# Interface swaps in a minibinder against a TFIIS central domain-containing protein

The target is a TFIIS central domain-containing protein from unclassified Candidatus Nanohaloarchaea.

Target sequence: MEDDELEKLREEKRKEIEENQESQEEQQKEMEKQVWGKAKQYMTSDAKDRLSNIKAADKRKALRVAQQIARMGETGRISKIDSSQMKNILRSIENEKQESQSDIKFRR

Starting binder sequence: SFFFFFFNNEEELRFELRFLVAILASSGGDSRVVRIARRALASGNRDEYKRAYELAFDALARSQ

Here is the predicted structure of the unmutated complex.
């Protein structure tokens, strides 16, 4: 087998991986859009503004909050999150990050 | 509790518990349940998370 054929096989594999990554990115963006659409139904305008500010700084945190709001709203556990409740939710999530830093204990 | 089988990931259970506590505290919910849940979160004990989650979930459901 020629070295040129091995290089073509490696290039074809790389291209396949790139196409799969692009498809996964598109699916993730669509899921995020649906999560936000559902979550907005359970937030006041001021609460949405507060979460949008966090989205600009930390998209992953904002998405996790939106997912829980949508879940709780769709299951009837909440009706509408106001700005004060959103502030408390975001503060509670920030405290989790501080507590997680103490998990750096190592065993040898 | 049937919630035990739905929450195998400790990090997700901790996140959801913090979410429930924040809602209960903001809405003037059961202050004893809020205090128990906050103590469970500080403990880092998985069994305490599950118990606190069940209490917080029931307290929130009663407010509906």
């Amino acid at each position: 087998m020629e070295d040129d054929e091995l290089e073509k096989l490696r290039e074809e594999k790389r291209k396949e991986i790139e196409e799969n990554q692009e498809s996964q990115e598109e699916q993730q963006k669509e899921m995020e859009k649906q999560v936000w659409g559902k979550a907005k139904q359970y937030m006041t305008s001021d609460a949405k503004d507060r979460l949008s500010n966090i989205k600009a700084a930390d998209k992953r945190k904002a998405l996790r909050v939106a997912q829980q709001i949508a879940r709780m709203g769709e299951t009837g556990r909440i009706s509408k999150i106001d700005s004060s409740q959103m502030k408390n939710i975001l503060r509670s999530i920030e405290n989790e990050k501080q507590e997680s830093q103490s998990d750096i204990k190592f065993r040898r | 509790s049937f919630f035990f089988f739905f929450f195998n990931n400790e990090e997700e259970l901790r996140f959801e518990l913090r979410f429930l506590v924040a809602i209960l505290a903001s809405s003037g919910g059961d202050s004893r349940v809020v205090r128990i849940a906050r103590r469970a979160l500080a403990s880092g004990n998985r069994d305490e998370y599950k118990r606190a989650y069940e209490l917080a979930f029931d307290a929130l459901a009663r407010s509906q």

All structures and binding changes described here are computational predictions, not experimental observations.

## The binder's second and fourth helices

The first variant makes the swap A61->G in the binder's fourth helix, where the alanine grazes target R77. Carrying it, the binder is predicted to bind better than the starting design, and the variant becomes the incumbent. Glycine touches R77 just as lightly, so the contacts do not explain the gain.

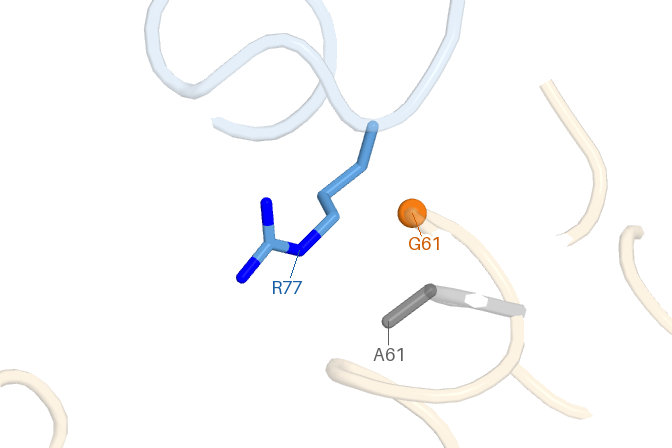
Binder swap A61->G beside target R77, with the old side chain in gray, the new in orange and target residues in blue. Dashes in these pictures mark polar contacts in a single prediction; some don't hold up in repeat predictions, and the text doesn't count them.

The next variant pairs F15->K with I23->W in the second helix. Binder F15 rests against target R64, Q68 and I93, and binder I23 against target I78, I81 and I89. The change seems to hurt predicted binding badly, and the incumbent stays. The variant cannot be placed reliably on the target. A charge beside I93 and a bulky ring among the isoleucines are both plausible causes.

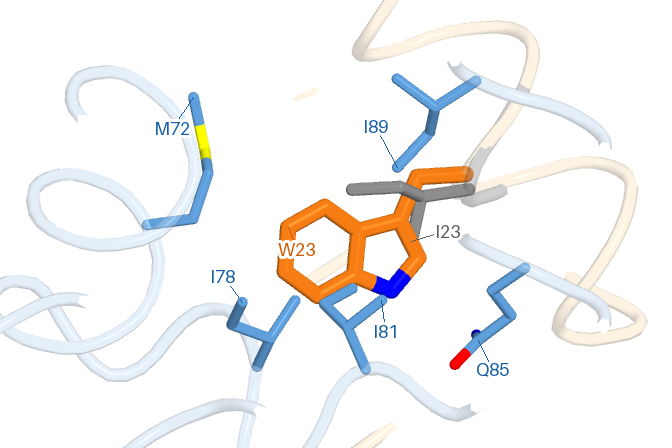
Binder swap I23->W, overlaid on the earlier design's pose, with target M72, I78, I81, Q85 and I89.

E16->L and S26->G remove polar groups from the same helix. Binder E16 lies against target Q68, hydrogen-bonds to it and forms a salt bridge with target R71, while binder S26 only brushes target Q85 and N88. With these swaps, predicted binding goes down, and neither is kept. No dependable structure emerges. Leucine cannot make the glutamate's polar bonds and glycine may loosen the helix, so either could contribute.

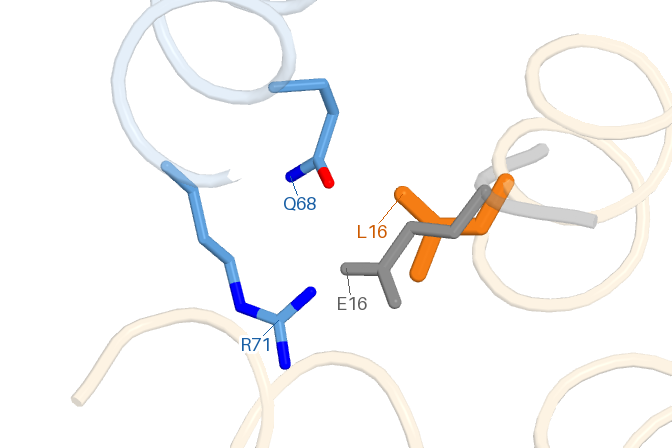
Binder swap E16->L with target Q68 and R71.

F15->K is then combined with R18->M. In the incumbent, F15 contacts target R64, Q68 and I93, and R18 lies along target E96 while forming a salt bridge with E99. It would seem that the pair leaves predicted affinity far lower, and it is discarded. The binding geometry is uncertain. Both variants containing K15 fare very poorly, which suggests that the aromatic ring matters, although the lost charge at position 18 may also count.

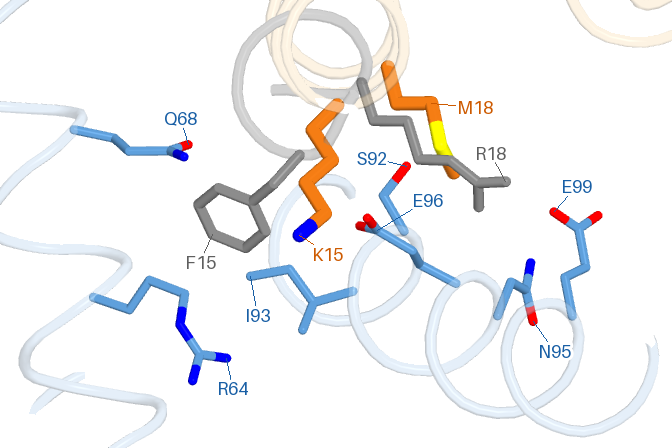
Binder swaps F15->K and R18->M with target residues including R64, Q68, I93, E96 and E99.

I23->G and F57->T shrink a side chain on each helix. Binder I23 meets target I78, I81 and I89, while binder F57 leans on target M72 and R77 and shares a backbone hydrogen bond with R77. Carrying both swaps, the binder is expected to bind worse than the incumbent, which stands. The model settles on no clear arrangement. Lost nonpolar surface is a likely cause, but the cost cannot be divided between the sites.

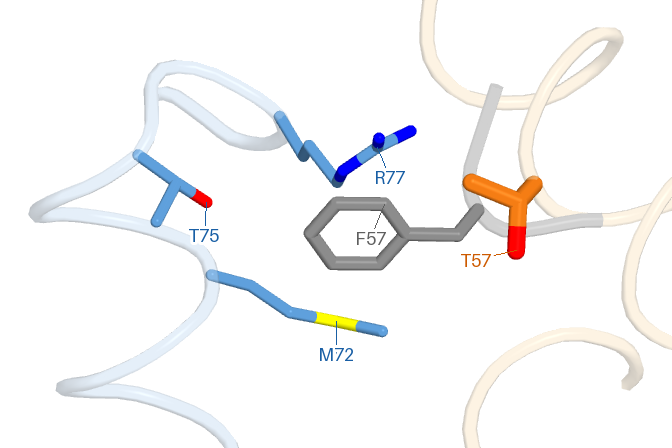
Binder swap F57->T with target M72, T75 and R77.

## Around target Q68, M72 and R77

E16->D shortens the binder acid that engages target Q68 and R71, and the accompanying F57->Y adds a hydroxyl to the ring beside target M72 and R77. The change seems to do essentially nothing to predicted binding and is not retained.

The binder shifts on the target. Its D16 keeps the Q68 interactions but pairs with target R64 in place of R71, and its Y57 keeps contact with M72 and R77 while hydrogen-bonding to target T75. Elsewhere, binder E12 comes against R64, and binder R18 loses its bridge to target E99. These gains and losses may roughly cancel.

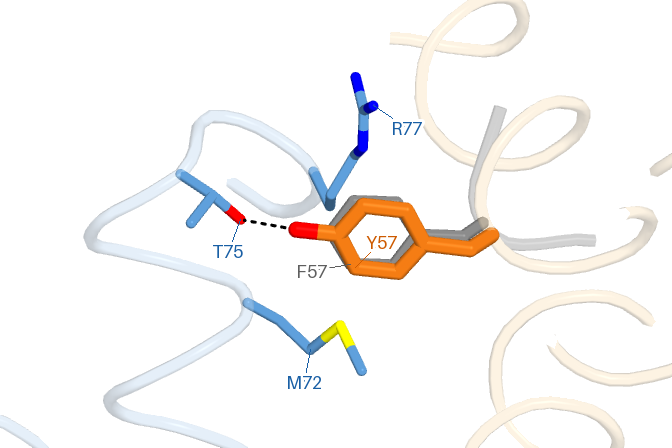
Binder swap F57->Y with target M72, T75 and R77.

F6->I alters a first-helix residue that contacts target R71, while G61->Y puts a large ring where the binder skims target R77. With this pair, computed binding falls, so F6 and G61 remain. The new contacts cannot be assigned with confidence. Crowding at position 61 would fit the earlier preference for glycine over alanine, but losing the F6 ring could also be responsible.

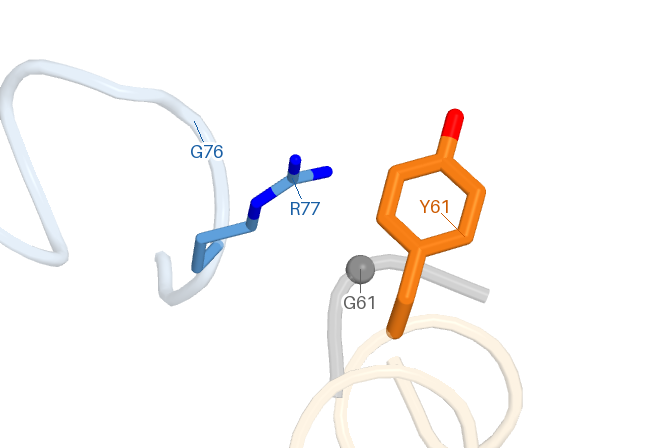
Binder swap G61->Y with target G76 and R77.

The following variant combines F19->E with Y53->F. Binder F19, in the second helix, sits among target Q68, I69, M72 and I89, and binder Y53, in the fourth, hydrogen-bonds to target R71. The swaps appear to leave modelled affinity much lower, and both are dropped. No trustworthy pose results. Burying a carboxylate in a largely nonpolar patch is probably costly, and phenylalanine also lacks the tyrosine's hydrogen-bonding hydroxyl.

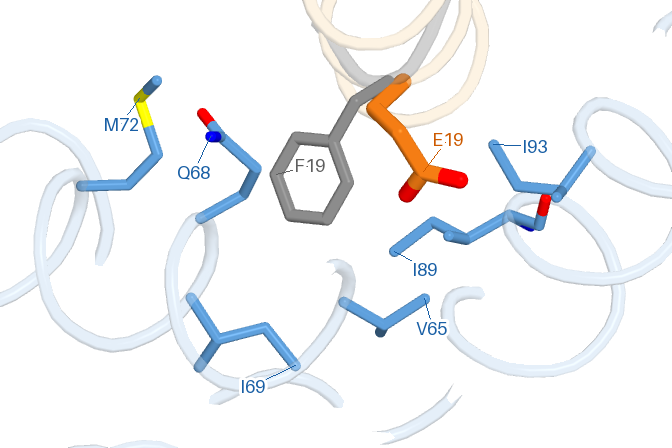
Binder swap F19->E, overlaid on the earlier design's pose, with target residues including Q68, I69, M72 and I89.

F57->Y is next made alone, on the ring that meets target M72 and R77. Carrying it, the binder is predicted to bind much like the incumbent, which keeps its place. Y57 hydrogen-bonds to target T75 and preserves both the packing and the backbone bond with R77, but no longer rests on M72. The polar contact apparently just offsets the nonpolar one it replaces.

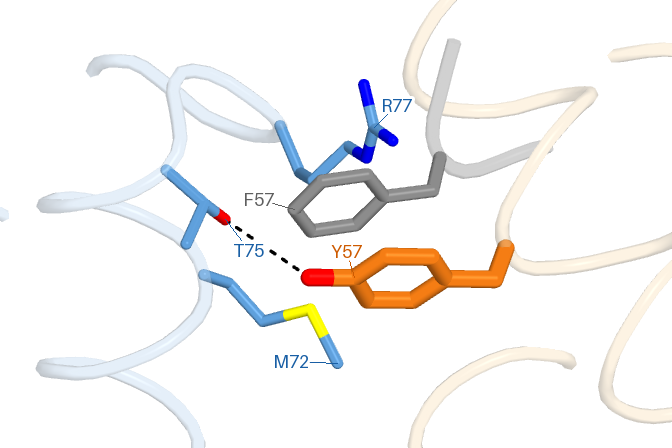
The lone binder swap F57->Y with target M72, T75 and R77.

F19->Y adds the same hydroxyl to the binder ring surrounded by target Q68, I69, M72 and I89. The change seems to hurt predicted binding, and F19 stays. Although the variant's placement is unresolved, this swap isolates position 19. The patch probably lacks either the room or a bonding partner for even a small polar addition.

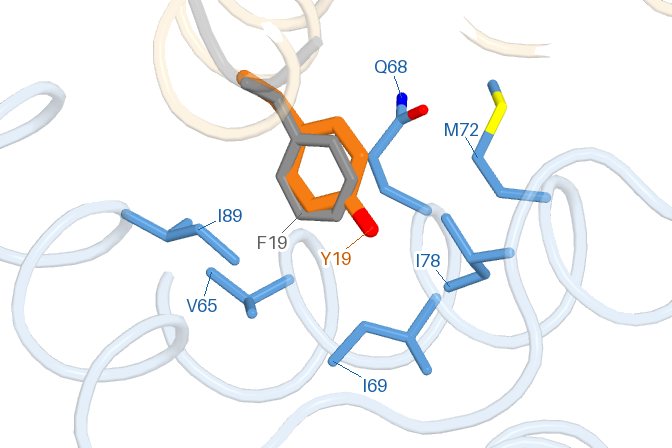
Binder swap F19->Y with target V65, Q68, I69, M72, I78 and I89.

F19->R replaces that ring again, together with A22->N a helical turn away, where the alanine nestles against target N88 and I89. With these swaps, predicted binding drops steeply, and the incumbent is unchanged. There is no reliable complex to inspect. Asparagine may fit poorly in the alanine's space, but acidic, basic and hydroxyl-bearing replacements for F19 all accompany losses, consistent with a nonpolar site.

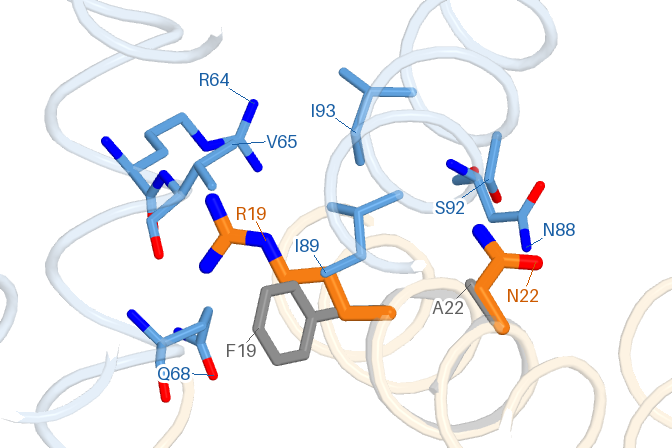
Binder swaps F19->R and A22->N, overlaid on the earlier design's pose, with target residues including Q68, N88 and I89.

## The acidic patch at target E96

R18->K exchanges one base for another where the binder lies along target E96 and pairs with E99. It would seem that the swap leaves predicted affinity about where it was, and the incumbent holds. K18 forms a salt bridge with E96 instead, plus a backbone hydrogen bond with target S92. Either positive side chain appears able to find an acidic partner here.

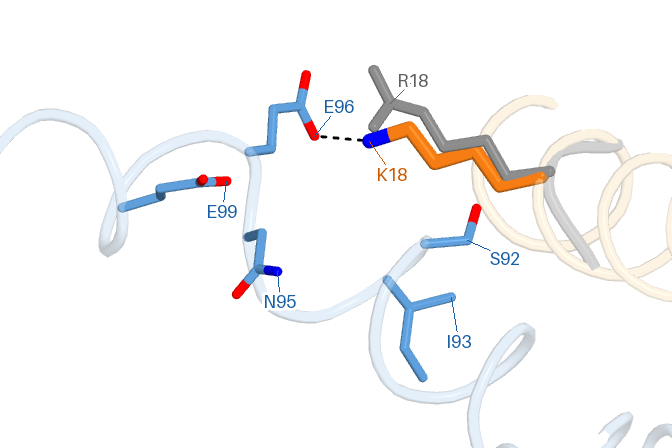
Binder swap R18->K with target S92, I93, N95, E96 and E99.

Another variant joins R18->K to E10->R. Binder R18 contacts target E96 and E99, whereas E10, earlier in the second helix, has no lasting target contact. Carrying both swaps, the binder is predicted to bind far better, and it becomes the incumbent.

K18 again bonds with target S92 and E96 and now lies against both, and binder R14 gains packing with E96. R10 makes no stable contact. Since R18->K alone is neutral, the gain points to E10->R, by itself or in concert with the lysine. Reversing that charge may make the helix more complementary to the target's acidic patch.

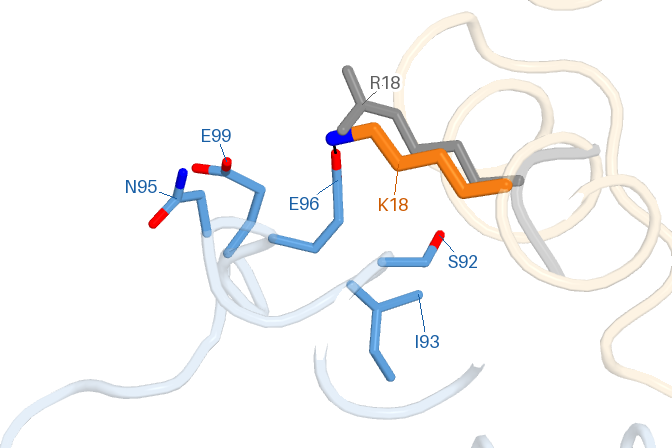
Binder swap R18->K in the paired variant, with target S92, I93, N95, E96 and E99.

## The second helix near target Q85, and outlying sites

S26->A removes the hydroxyl from a binder residue in only glancing contact with target Q85 and N88. The change seems to hurt predicted binding severely, so serine stays. Alanine makes the same faint contacts, which leaves the loss unexplained.

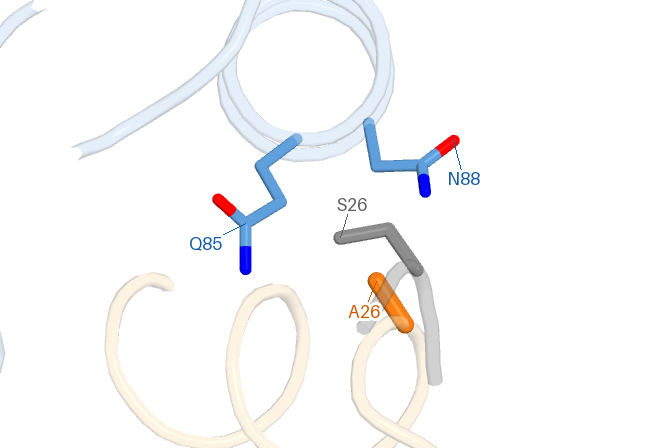
Binder swap S26->A with target Q85 and N88.

The same S26->A swap beside target Q85 and N88 is then paired with F4->Y, at a first-helix position without persistent target contact. Modelled binding goes sharply down relative to the incumbent, and neither swap is adopted. Neither new residue holds a target contact. Binder F19 gains contact with target M72, and binder Y53 and F57 with target R71. However, binder R14 and K18 lose their packing with target E96 and S92, respectively, and binder E16 loses its bridge to R71. S26->A alone suffices for a large loss, and F4->Y evidently does not rescue it.

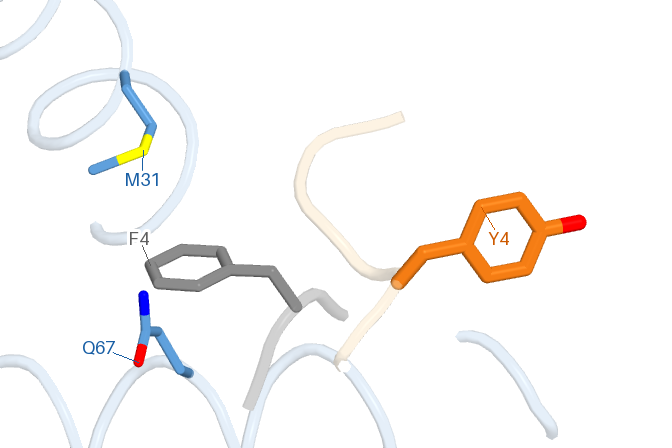
Binder swap F4->Y with target M31 and Q67.

E16->N neutralizes the binder acid paired with target R71, while I23->L reshapes the side chain against target I78, I81 and I89. The pair appears to leave predicted affinity higher, and both swaps enter the incumbent. N16 gives up the salt bridge but lies against target Q68 and hydrogen-bonds to it. L23 retains I81 and I89, and binder S27 gains a hydrogen bond to target Q85. The helix may seat more favorably, though neither swap can be credited alone.

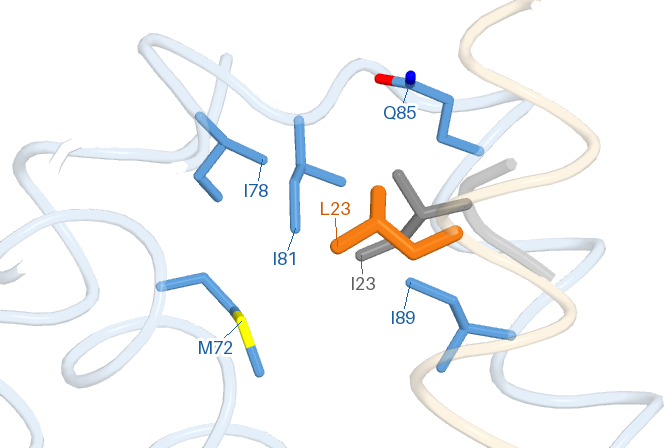
Binder swap I23->L with target M72, I78, I81, Q85 and I89.

A25->E introduces an acid at a second-helix position with no sustained target contact. Carrying it, the binder is expected to bind about as well as the incumbent, which is retained. The glutamate also finds no steady partner, probably because it faces solvent.

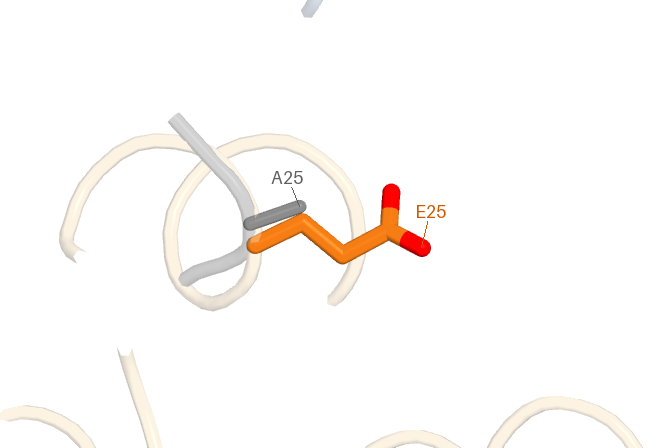
Binder swap A25->E, with no target residue near enough to draw.

## The whole interface

The best design carries E10->R, E16->N, R18->K, I23->L and A61->G. It is predicted to bind far better than the start, and its interface is modelled with confidence.

Final binder sequence: SFFFFFFNNREELRFNLKFLVALLASSGGDSRVVRIARRALASGNRDEYKRAYELAFDALGRSQ

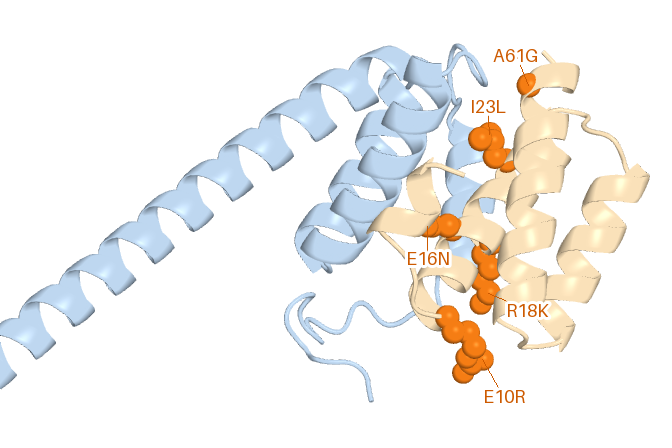
The final complex, with the target in pale blue, the binder in pale orange and side chains that differ from the start as orange spheres.

The predictions favor a nonpolar stripe along the binder's second helix. F15 covers target R64, I93 and E96, F19 fills the patch formed by target Q68, I69, M72 and I89, and L20 adds contact with M72. A small A22 and an aliphatic L23 continue the stripe over target I89 and I81. On the fourth helix, F57 and L60 meet target R77, with tyrosine tolerated at 57 and glycine preferred at 61. First-helix F3 rests against target R71.

Around this core, the predictions favor polar partners: binder N16 and Y53 for target Q68, binder S27 for target Q85, and positive side chains at binder positions 14 and 18 for target E96. Arginine at position 10 is favored alongside K18 despite making no steady contact.

The clearest things to avoid are added polarity at binder position 19 and alanine in place of S26, however marginal that serine looks. Paired swaps also argue, less directly, against lysine at 15, leucine at 16, tryptophan or glycine at 23, threonine at 57 and a bulky ring at 61.